Client: A lysine on one helix of my target, the CRISPR-associated endonuclease Cas2 from Pseudomonadota, sits ringed by the side chains of a nanobody.

The target: MAALLVTYDLNSPGQRHADLLEFLKKTFAWAKLSESSYAISTNKTPAQVFAQLKPYIDKNDQIYVLTLNRPYIGQGKKAVNDWLEQHL

The starting nanobody: QVQLVESGGGLVQSGDSLRLSCTASGRTFNLLIMGWYRQAPGKRRELVADILTDGSTVYADSVKGRFTISRDNTKDTVYLQMNSLKPEDTAVYYCNAWDLRTREQYWGKGTQVTVSS

In silico complex, binder last:
């Protein structure tokens, strides 16, 4: 299992944003880092996760899937901090 | 630009096999990540299978063990072998290409697959 960051900026998000989030939350263990950034736990590679995300994105969108590794540092909600300690 | 032409769809019965093909033109095929996606009526388009430029594959859980994606770089073609078809596999199947160099995505027009019980 690895932790990946899914971070995005969707042009004209609306329903596509809701659908993307529904997919991520249904498919993976997750933590919300921001409205547009989610950490997920998976044994899939960034390329494999990106393949699943293609139906939700258009050519003008920005989206990246990045591997998360220690060390890290940050400030946030306890639940998010606990999630990061557990899955990184 | 990349043009994608799907073929091989049709009406079959539950338990049958079907093979889809998608031929790409307009760009160097070996730089394309190729894939198959499907959309059933009233549902979102979803991944079926993806094949990367190094030949590694990704499958949706619902098709693992029944479907096989493959590519032939000499014919600029990606295939989807669909075995043990179920009524739930009924959908329009779309070919997808992702160009690694330009970061552009291309979709085919789709081919209908209908599986009767």
């Amino acid at each position: 299992m690895a932790a990946l960051l899914v971070t995005y900026d969707l042009n004209s998000p609306g329903q596509r944003h809701a659908d993307l989030l529904e997919f991520l939350k249904k498919t993976f263990a997750w933590a919300k880092l921001s409205e547009s950034s989610y950490a997920i736990s998976t044994n899939k590679t960034p390329a494999q996760v990106f393949a699943q995300l293609k139906p939700y994105i258009d050519k003008n969108d920005q989206i990246y899937v990045l591997t998360l590794n220690r060390p890290y540092i940050g400030q946030g909600k306890k639940a998010v901090n606990d999630w990061l300690e557990q899955h990184l | 630009q990349v043009q994608l032409v799907e073929s091989g769809g049709g009406l079959v019965q539950s338990g049958d096999s079907l093979r889809l093909s998608c031929t790409a033109s307009g760009r160097t095929f070996n730089l394309l990540i190729m894939g198959w996606y499907r959309q059933a009526p009233g549902k979102r388009r979803e991944l079926v299978a993806d094949i990367l430029t190094d030949g590694s594959t990704v499958y949706a859980d619902s098709v693992k063990g029944r479907f096989t994606i493959s590519r032939d770089n000499t014919k600029d073609t990606v295939y989807l072998q669909m075995n043990s078809l179920k009524p739930e596999d009924t959908a329009v199947y779309y070919c997808n290409a992702w160009d690694l160099r330009t970061r552009e995505q291309y979709w085919g027009k789709g081919t209908q697959v209908t599986v009767s019980s």

Consultant: That is target K54, numbering each chain sequentially rather than by an antibody scheme. Binder Y37, D50, N96, W98 and Q105 surround it. Every structure and outcome here comes from computed models of the interface, and none is measured. Each variant builds on the reference, the best design so far.

Client: Take binder swaps D50→R in CDR2, with R103→S and Q105→L in CDR3. D50 pairs with target K54 and rests on A51, R103 grazes Y64, and Q105 lies against K54. Where does this variant land?

Consultant: Far below the reference, as predicted, with no reliable placement on the target. Arginine puts a positive charge beside the lysine, a plausible cause, though the swaps can't be separated.

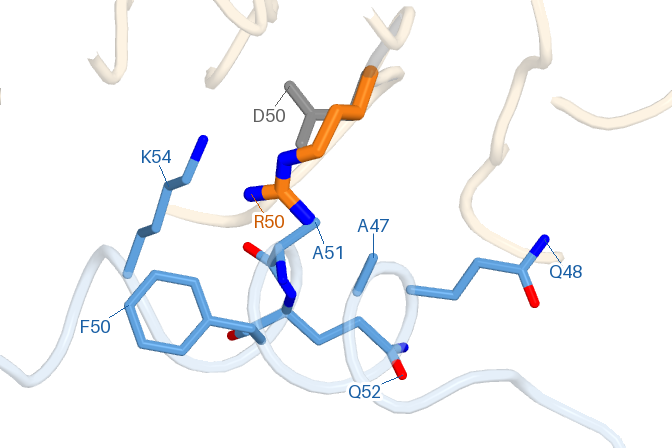
D50→R overlaid on the earlier pose near target A51 and K54, with the old side chain gray, the new orange and target residues blue. In every panel, a dashed line is a polar contact in that particular model; some don't hold up in repeat predictions, and the text doesn't count them.

Client: Is it correct that I33→L with D50→L outperforms the reference? I33, in CDR1, only brushes target K54, while D50 forms the salt bridge.

Consultant: No, it is predicted to underperform badly, and no dependable pose emerges. Leucine cannot offset the lysine's charge, which may be the trouble.

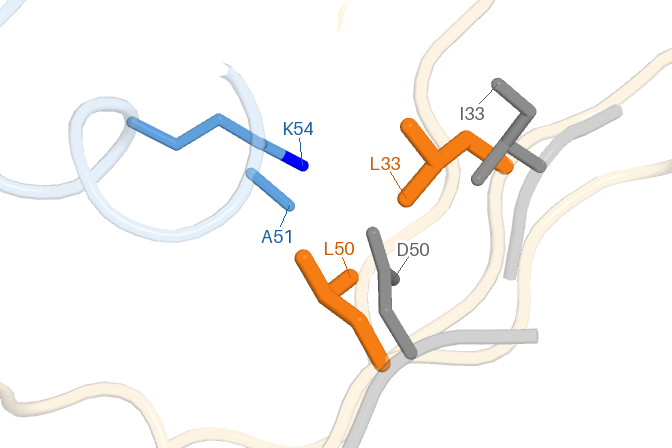
D50→L and I33→L beside target A51 and K54.

Client: CDR2's V58 rests on target Q48, and CDR3's N96 hydrogen-bonds to K54. Do V58→S and N96→Q make a better binder?

Consultant: A much worse one in the models, which cannot settle on a complex. Serine offers less nonpolar surface and glutamine lengthens a polar side chain, and either could be responsible.

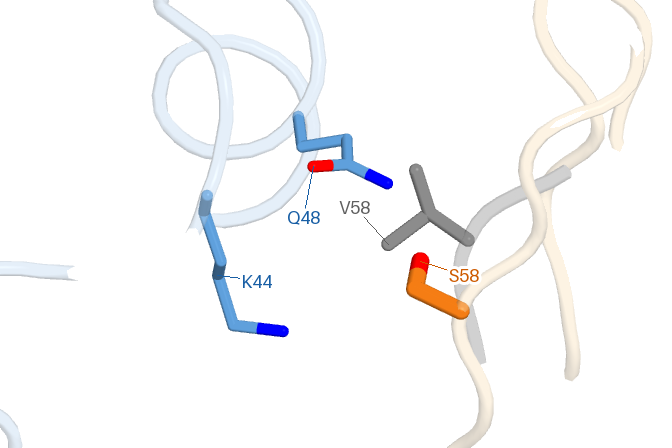
V58→S near target K44 and Q48.

Client: Suppose the reference acquires D50→Y, N96→D and W98→Y. All the old residues meet target K54, and W98 also covers F50. Which way would binding move?

Consultant: Steeply downward, the prediction says, leaving no trustworthy pose. An acid at 96 apparently cannot replace the one at 50 in this combination.

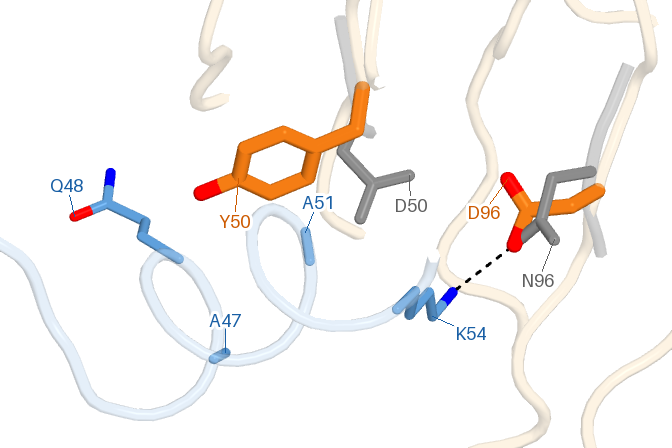
D50→Y and N96→D near target A51 and K54.

Client: What affinity change is expected from I33→T with V58→I? The old residues skim target K54 and lean on Q48, respectively.

Consultant: A predicted increase, so this becomes the reference. T33 still hardly meets K54, but I58 reaches target A47 and A51 as well as Q48. Its extra carbon probably covers the helix where small alanines leave room, although T33 may contribute.

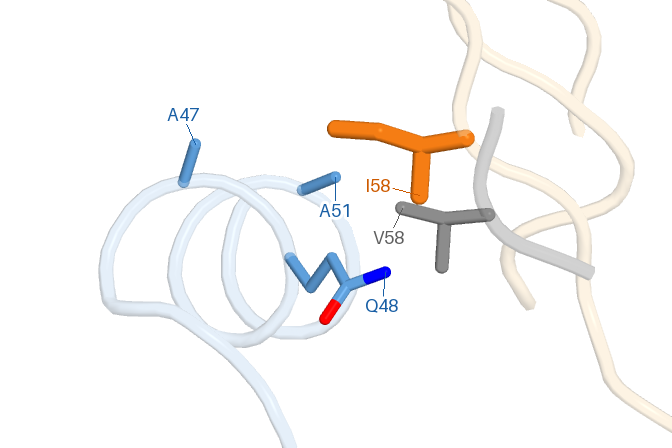
V58→I against target A47, Q48 and A51.

Client: Predict the shift from L32→P, T33→Q and W98→Y. L32 has no lasting contact, T33 brushes target K54, and W98 lies on F50 and K54.

Consultant: Affinity likely stays about level, so the reference stands. P32 and Q33 add little, and Y98 keeps only F50. Binder L52 and W107 gain packing, while L47 and I58 lose some and binder D61 loses a salt bridge to target K44. These changes may cancel.

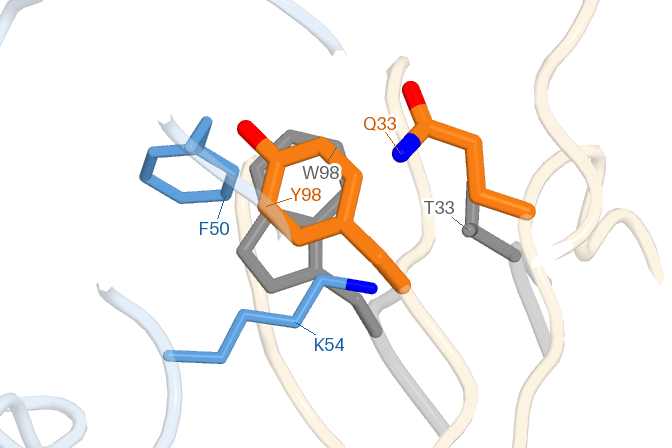
W98→Y and T33→Q beside target F50 and K54.

Client: Where does T33→E, W98→F and E104→D land? T33 and W98 sit as before, and CDR3's E104 pairs with target K59.

Consultant: On par in the predictions, and it isn't kept. E33 gains a salt bridge to K54, and F98 holds both F50 and K54. But D104 lets go of K59, and binder D61 and Q105 lose polar contacts, perhaps offsetting the gain.

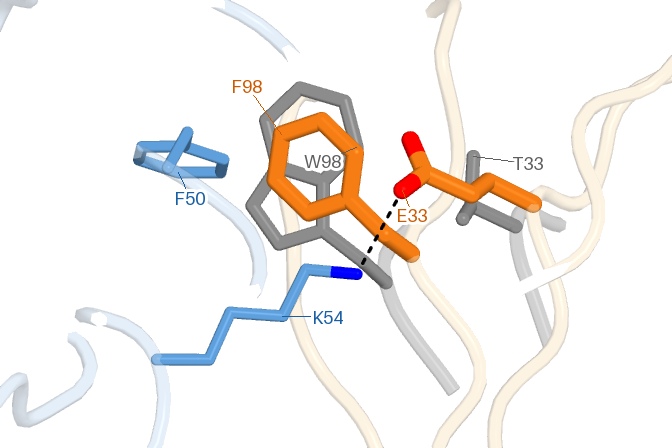
W98→F and T33→E beside target F50 and K54.

Client: Would it be correct to say D50→R with W98→Y beats the reference? These replace target K54's charge partner and the ring over F50.

Consultant: No, it is modelled as far weaker, without a credible pose. Y98 was tolerated in another combination, so suspicion falls on arginine facing the lysine.

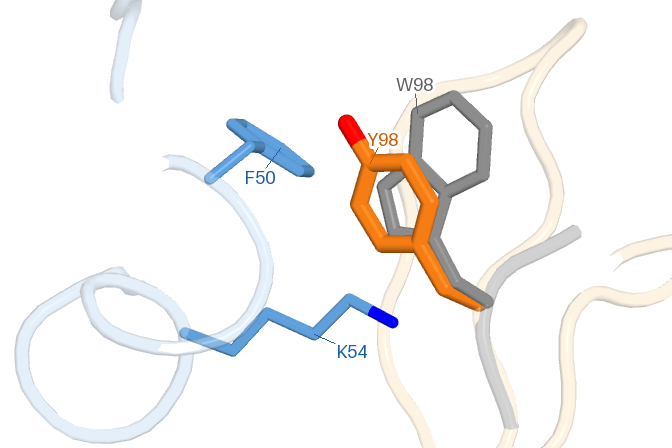
W98→Y overlaid on the earlier pose by target F50 and K54.

Client: Do D50→S, I58→L and E104→D improve the binder? The acids pair with target K54 and K59, and I58 spans A47, Q48 and A51.

Consultant: They make it far worse by prediction, and its placement becomes uncertain. Serine is short and uncharged, so it probably serves K54 poorly. Leucine's different branching can't be judged separately.

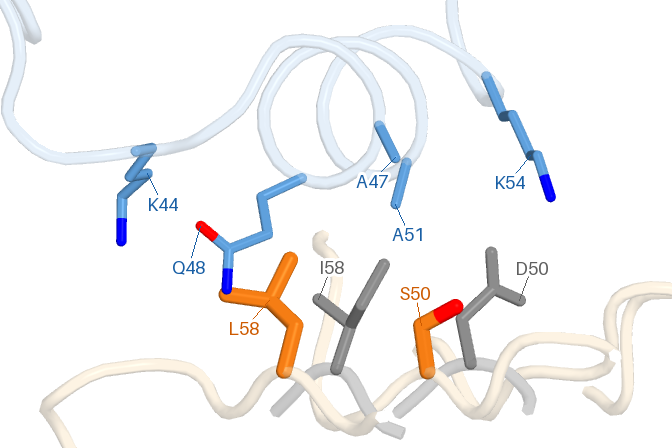
I58→L and D50→S near target A47, Q48, A51 and K54.

Client: Imagine D50→L, E104→D and Q105→V. Besides those same acids, this changes Q105, which hydrogen-bonds to the target backbone at K54 and I57. Where would binding go?

Consultant: Sharply down, the models suggest, with no convincing complex. Leucine cannot form the salt bridge, nor valine those side-chain hydrogen bonds, and both losses could matter.

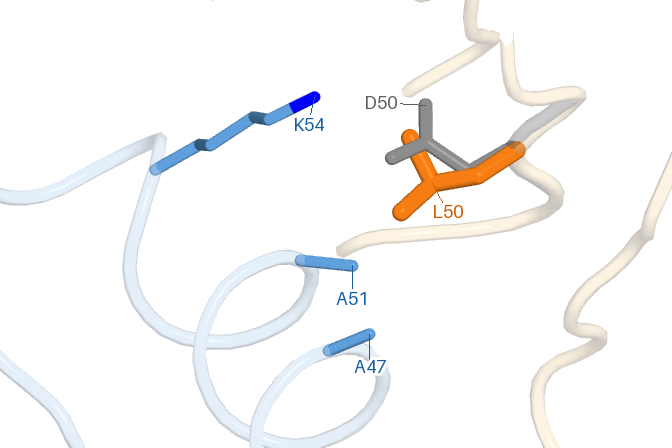
D50→L overlaid on the earlier pose near target A47, A51 and K54.

Client: What change is expected from T33→Q, D50→Y and I58→Q? T33 grazes target K54, D50 pairs with it, and I58 covers the alanines.

Consultant: A large predicted decrease, again without a firm pose. Tyrosine brings bulk and no charge, and glutamine may suit the alanine patch less well than isoleucine.

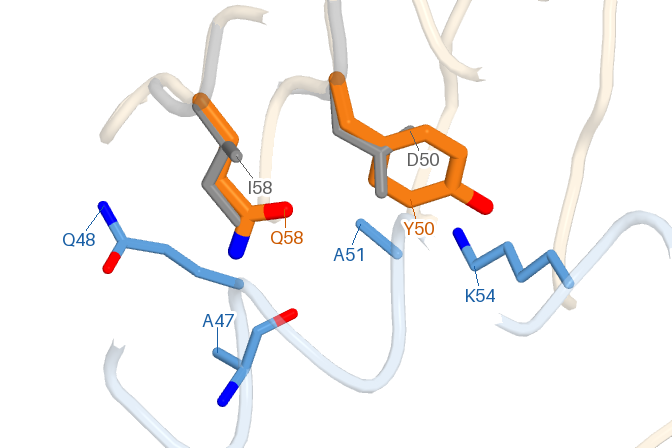
I58→Q and D50→Y overlaid on the earlier pose by target A47, Q48, A51 and K54.

Client: Predict the direction for T33→G with D50→N, replacing a glancing contact and the salt bridge at target K54.

Consultant: Downward, with affinity likely lower, though the pose survives. G33 loses touch, and N50 hydrogen-bonds to K54. Asparagine has aspartate's shape without its charge, which suggests that shape helps hold the pose and charge adds strength. The glycine may also cost something.

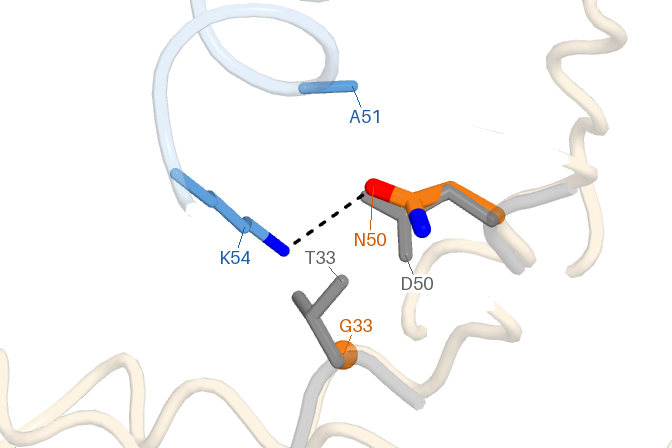
D50→N and T33→G beside target A51 and K54.

Client: Where does D50→E, I58→V and N96→R fall? D50 and I58 hold the target helix, while N96 now only skims K54.

Consultant: Far below the reference in the models, with no clear placement. Glutamate keeps the charge but may be too long. Arginine near K54 could equally be at fault, and valine may give up coverage.

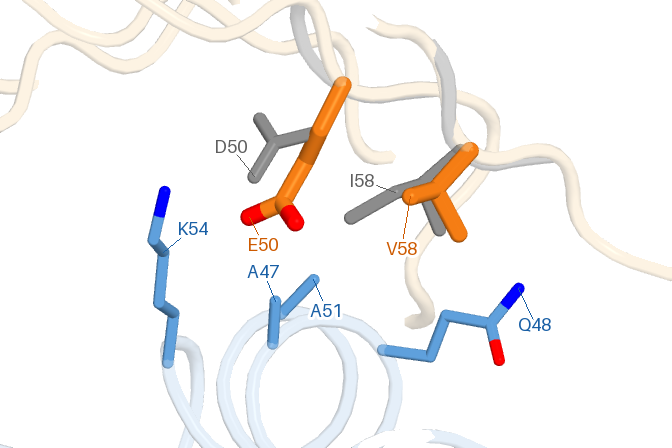
I58→V and D50→E overlaid on the earlier pose by target A47, Q48, A51 and K54.

Client: Is it correct that W98→Y, R103→Y and E104→D outperform the reference? W98 covers target F50 and K54, R103 has no stable partner, and E104 pairs with K59.

Consultant: Yes, as predicted, and this is the new reference. Y98 and D104 preserve those contacts, and Y103 lies against K59, although binder K64 comes near the like-charged target K44. Y98 and D104 each appeared in level variants, so I suspect Y103, which removes a positive charge and offers the lysine a ring. No variant isolates it.

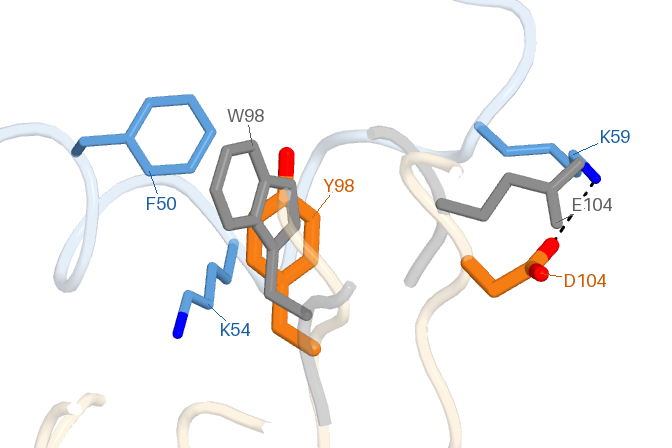
W98→Y and E104→D with target F50, K54 and K59.

Client: Do T33→S, T102→L and Y103→I make it better? The threonines brush target K54 and K59, respectively, and Y103 rests on K59.

Consultant: No, much worse by prediction. S33 and L102 have no lasting contact, and I103 leaves K59 and merely grazes target Y64. Binder N96 regains its hydrogen bond, but binder R44 and D61 lose salt bridges to target E22 and K44. Losing the ring at K59 may explain part of the drop.

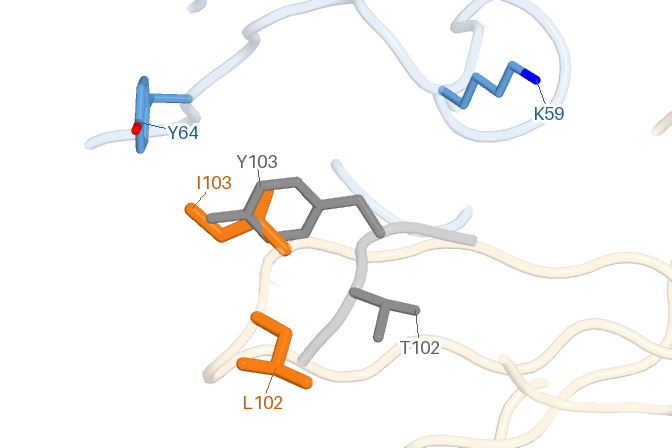
Y103→I and T102→L near target K59 and Y64.

Client: If the reference took D50→Q, N96→Y and Y98→F, which way would binding move? D50 pairs with target K54, N96 skims it, and Y98 covers it and F50.

Consultant: Far downward, most likely, as the models find no secure pose. F98 was tolerated earlier, so the lost charge at 50 or crowding at 96 seems likelier.

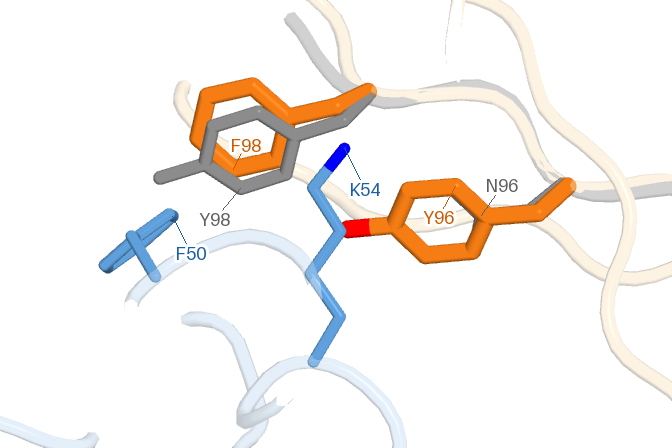
Y98→F and N96→Y overlaid on the earlier pose by target F50 and K54.

Client: What change is expected from N30→S, T33→Q and L100→E? N30 in CDR1 and L100 in CDR3 make no regular contact, and T33 grazes target K54.

Consultant: A predicted increase, and the swaps are kept. Q33 hydrogen-bonds to K54, binder I58 regains contact with A51, and S30 and E100 stay clear. Glutamine's reach may help, but it barely met K54 in an earlier level variant, so its benefit seems to depend on context.

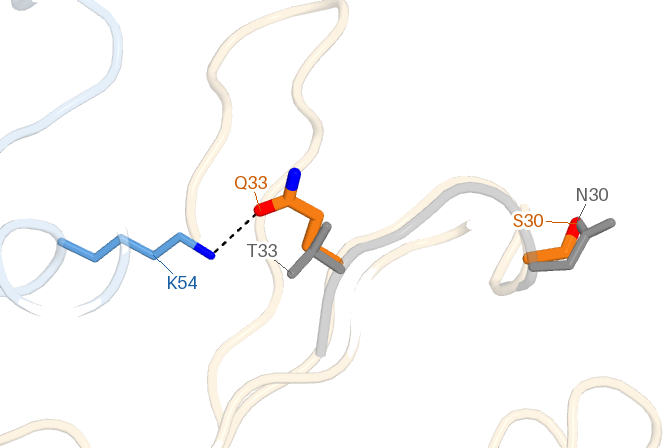
T33→Q and N30→S with target K54.

Client: Which design is best overall?

Consultant: That last one, predicted to bind far better than the start, with a confidently modelled interface. It carries N30→S, I33→Q, V58→I, W98→Y, L100→E, R103→Y and E104→D.

Its sequence: QVQLVESGGGLVQSGDSLRLSCTASGRTFSLLQMGWYRQAPGKRRELVADILTDGSTIYADSVKGRFTISRDNTKDTVYLQMNSLKPEDTAVYYCNAYDERTYDQYWGKGTQVTVSS

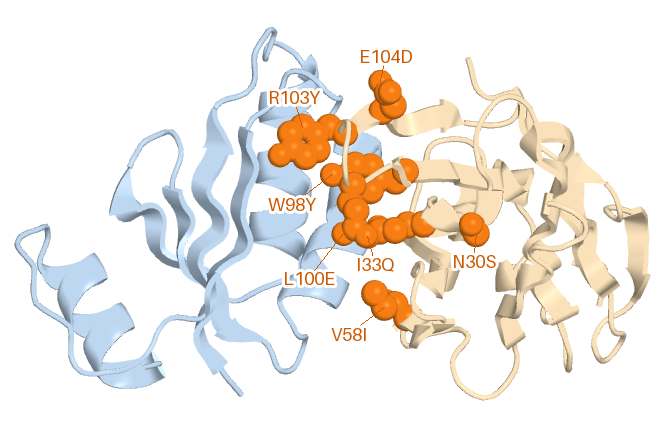
The final complex, with the target pale blue, the binder pale orange and side chains that differ from the start as orange spheres.

Client: So what does this target want?

Consultant: The predictions favor a binder built around target K54, with aspartate at binder 50 and glutamines at 33 and 105 hydrogen-bonding to that residue. They favor an aromatic ring at 98 over target F50, isoleucine at 58 on A47, Q48 and A51, and tyrosine at 103 beside an acid at 104 for K59. In the unchanged framework, Y37 and L47 hold the helix, W107 meets target P55, R44 lies on F23 and Y56, and D61 pairs with K44.

Above all, they argue against replacing D50, since every variant that did so fared worse, though always alongside other swaps. They also discourage positive charge or extra bulk near K54, polar residues at 58, and giving up the ring at 103.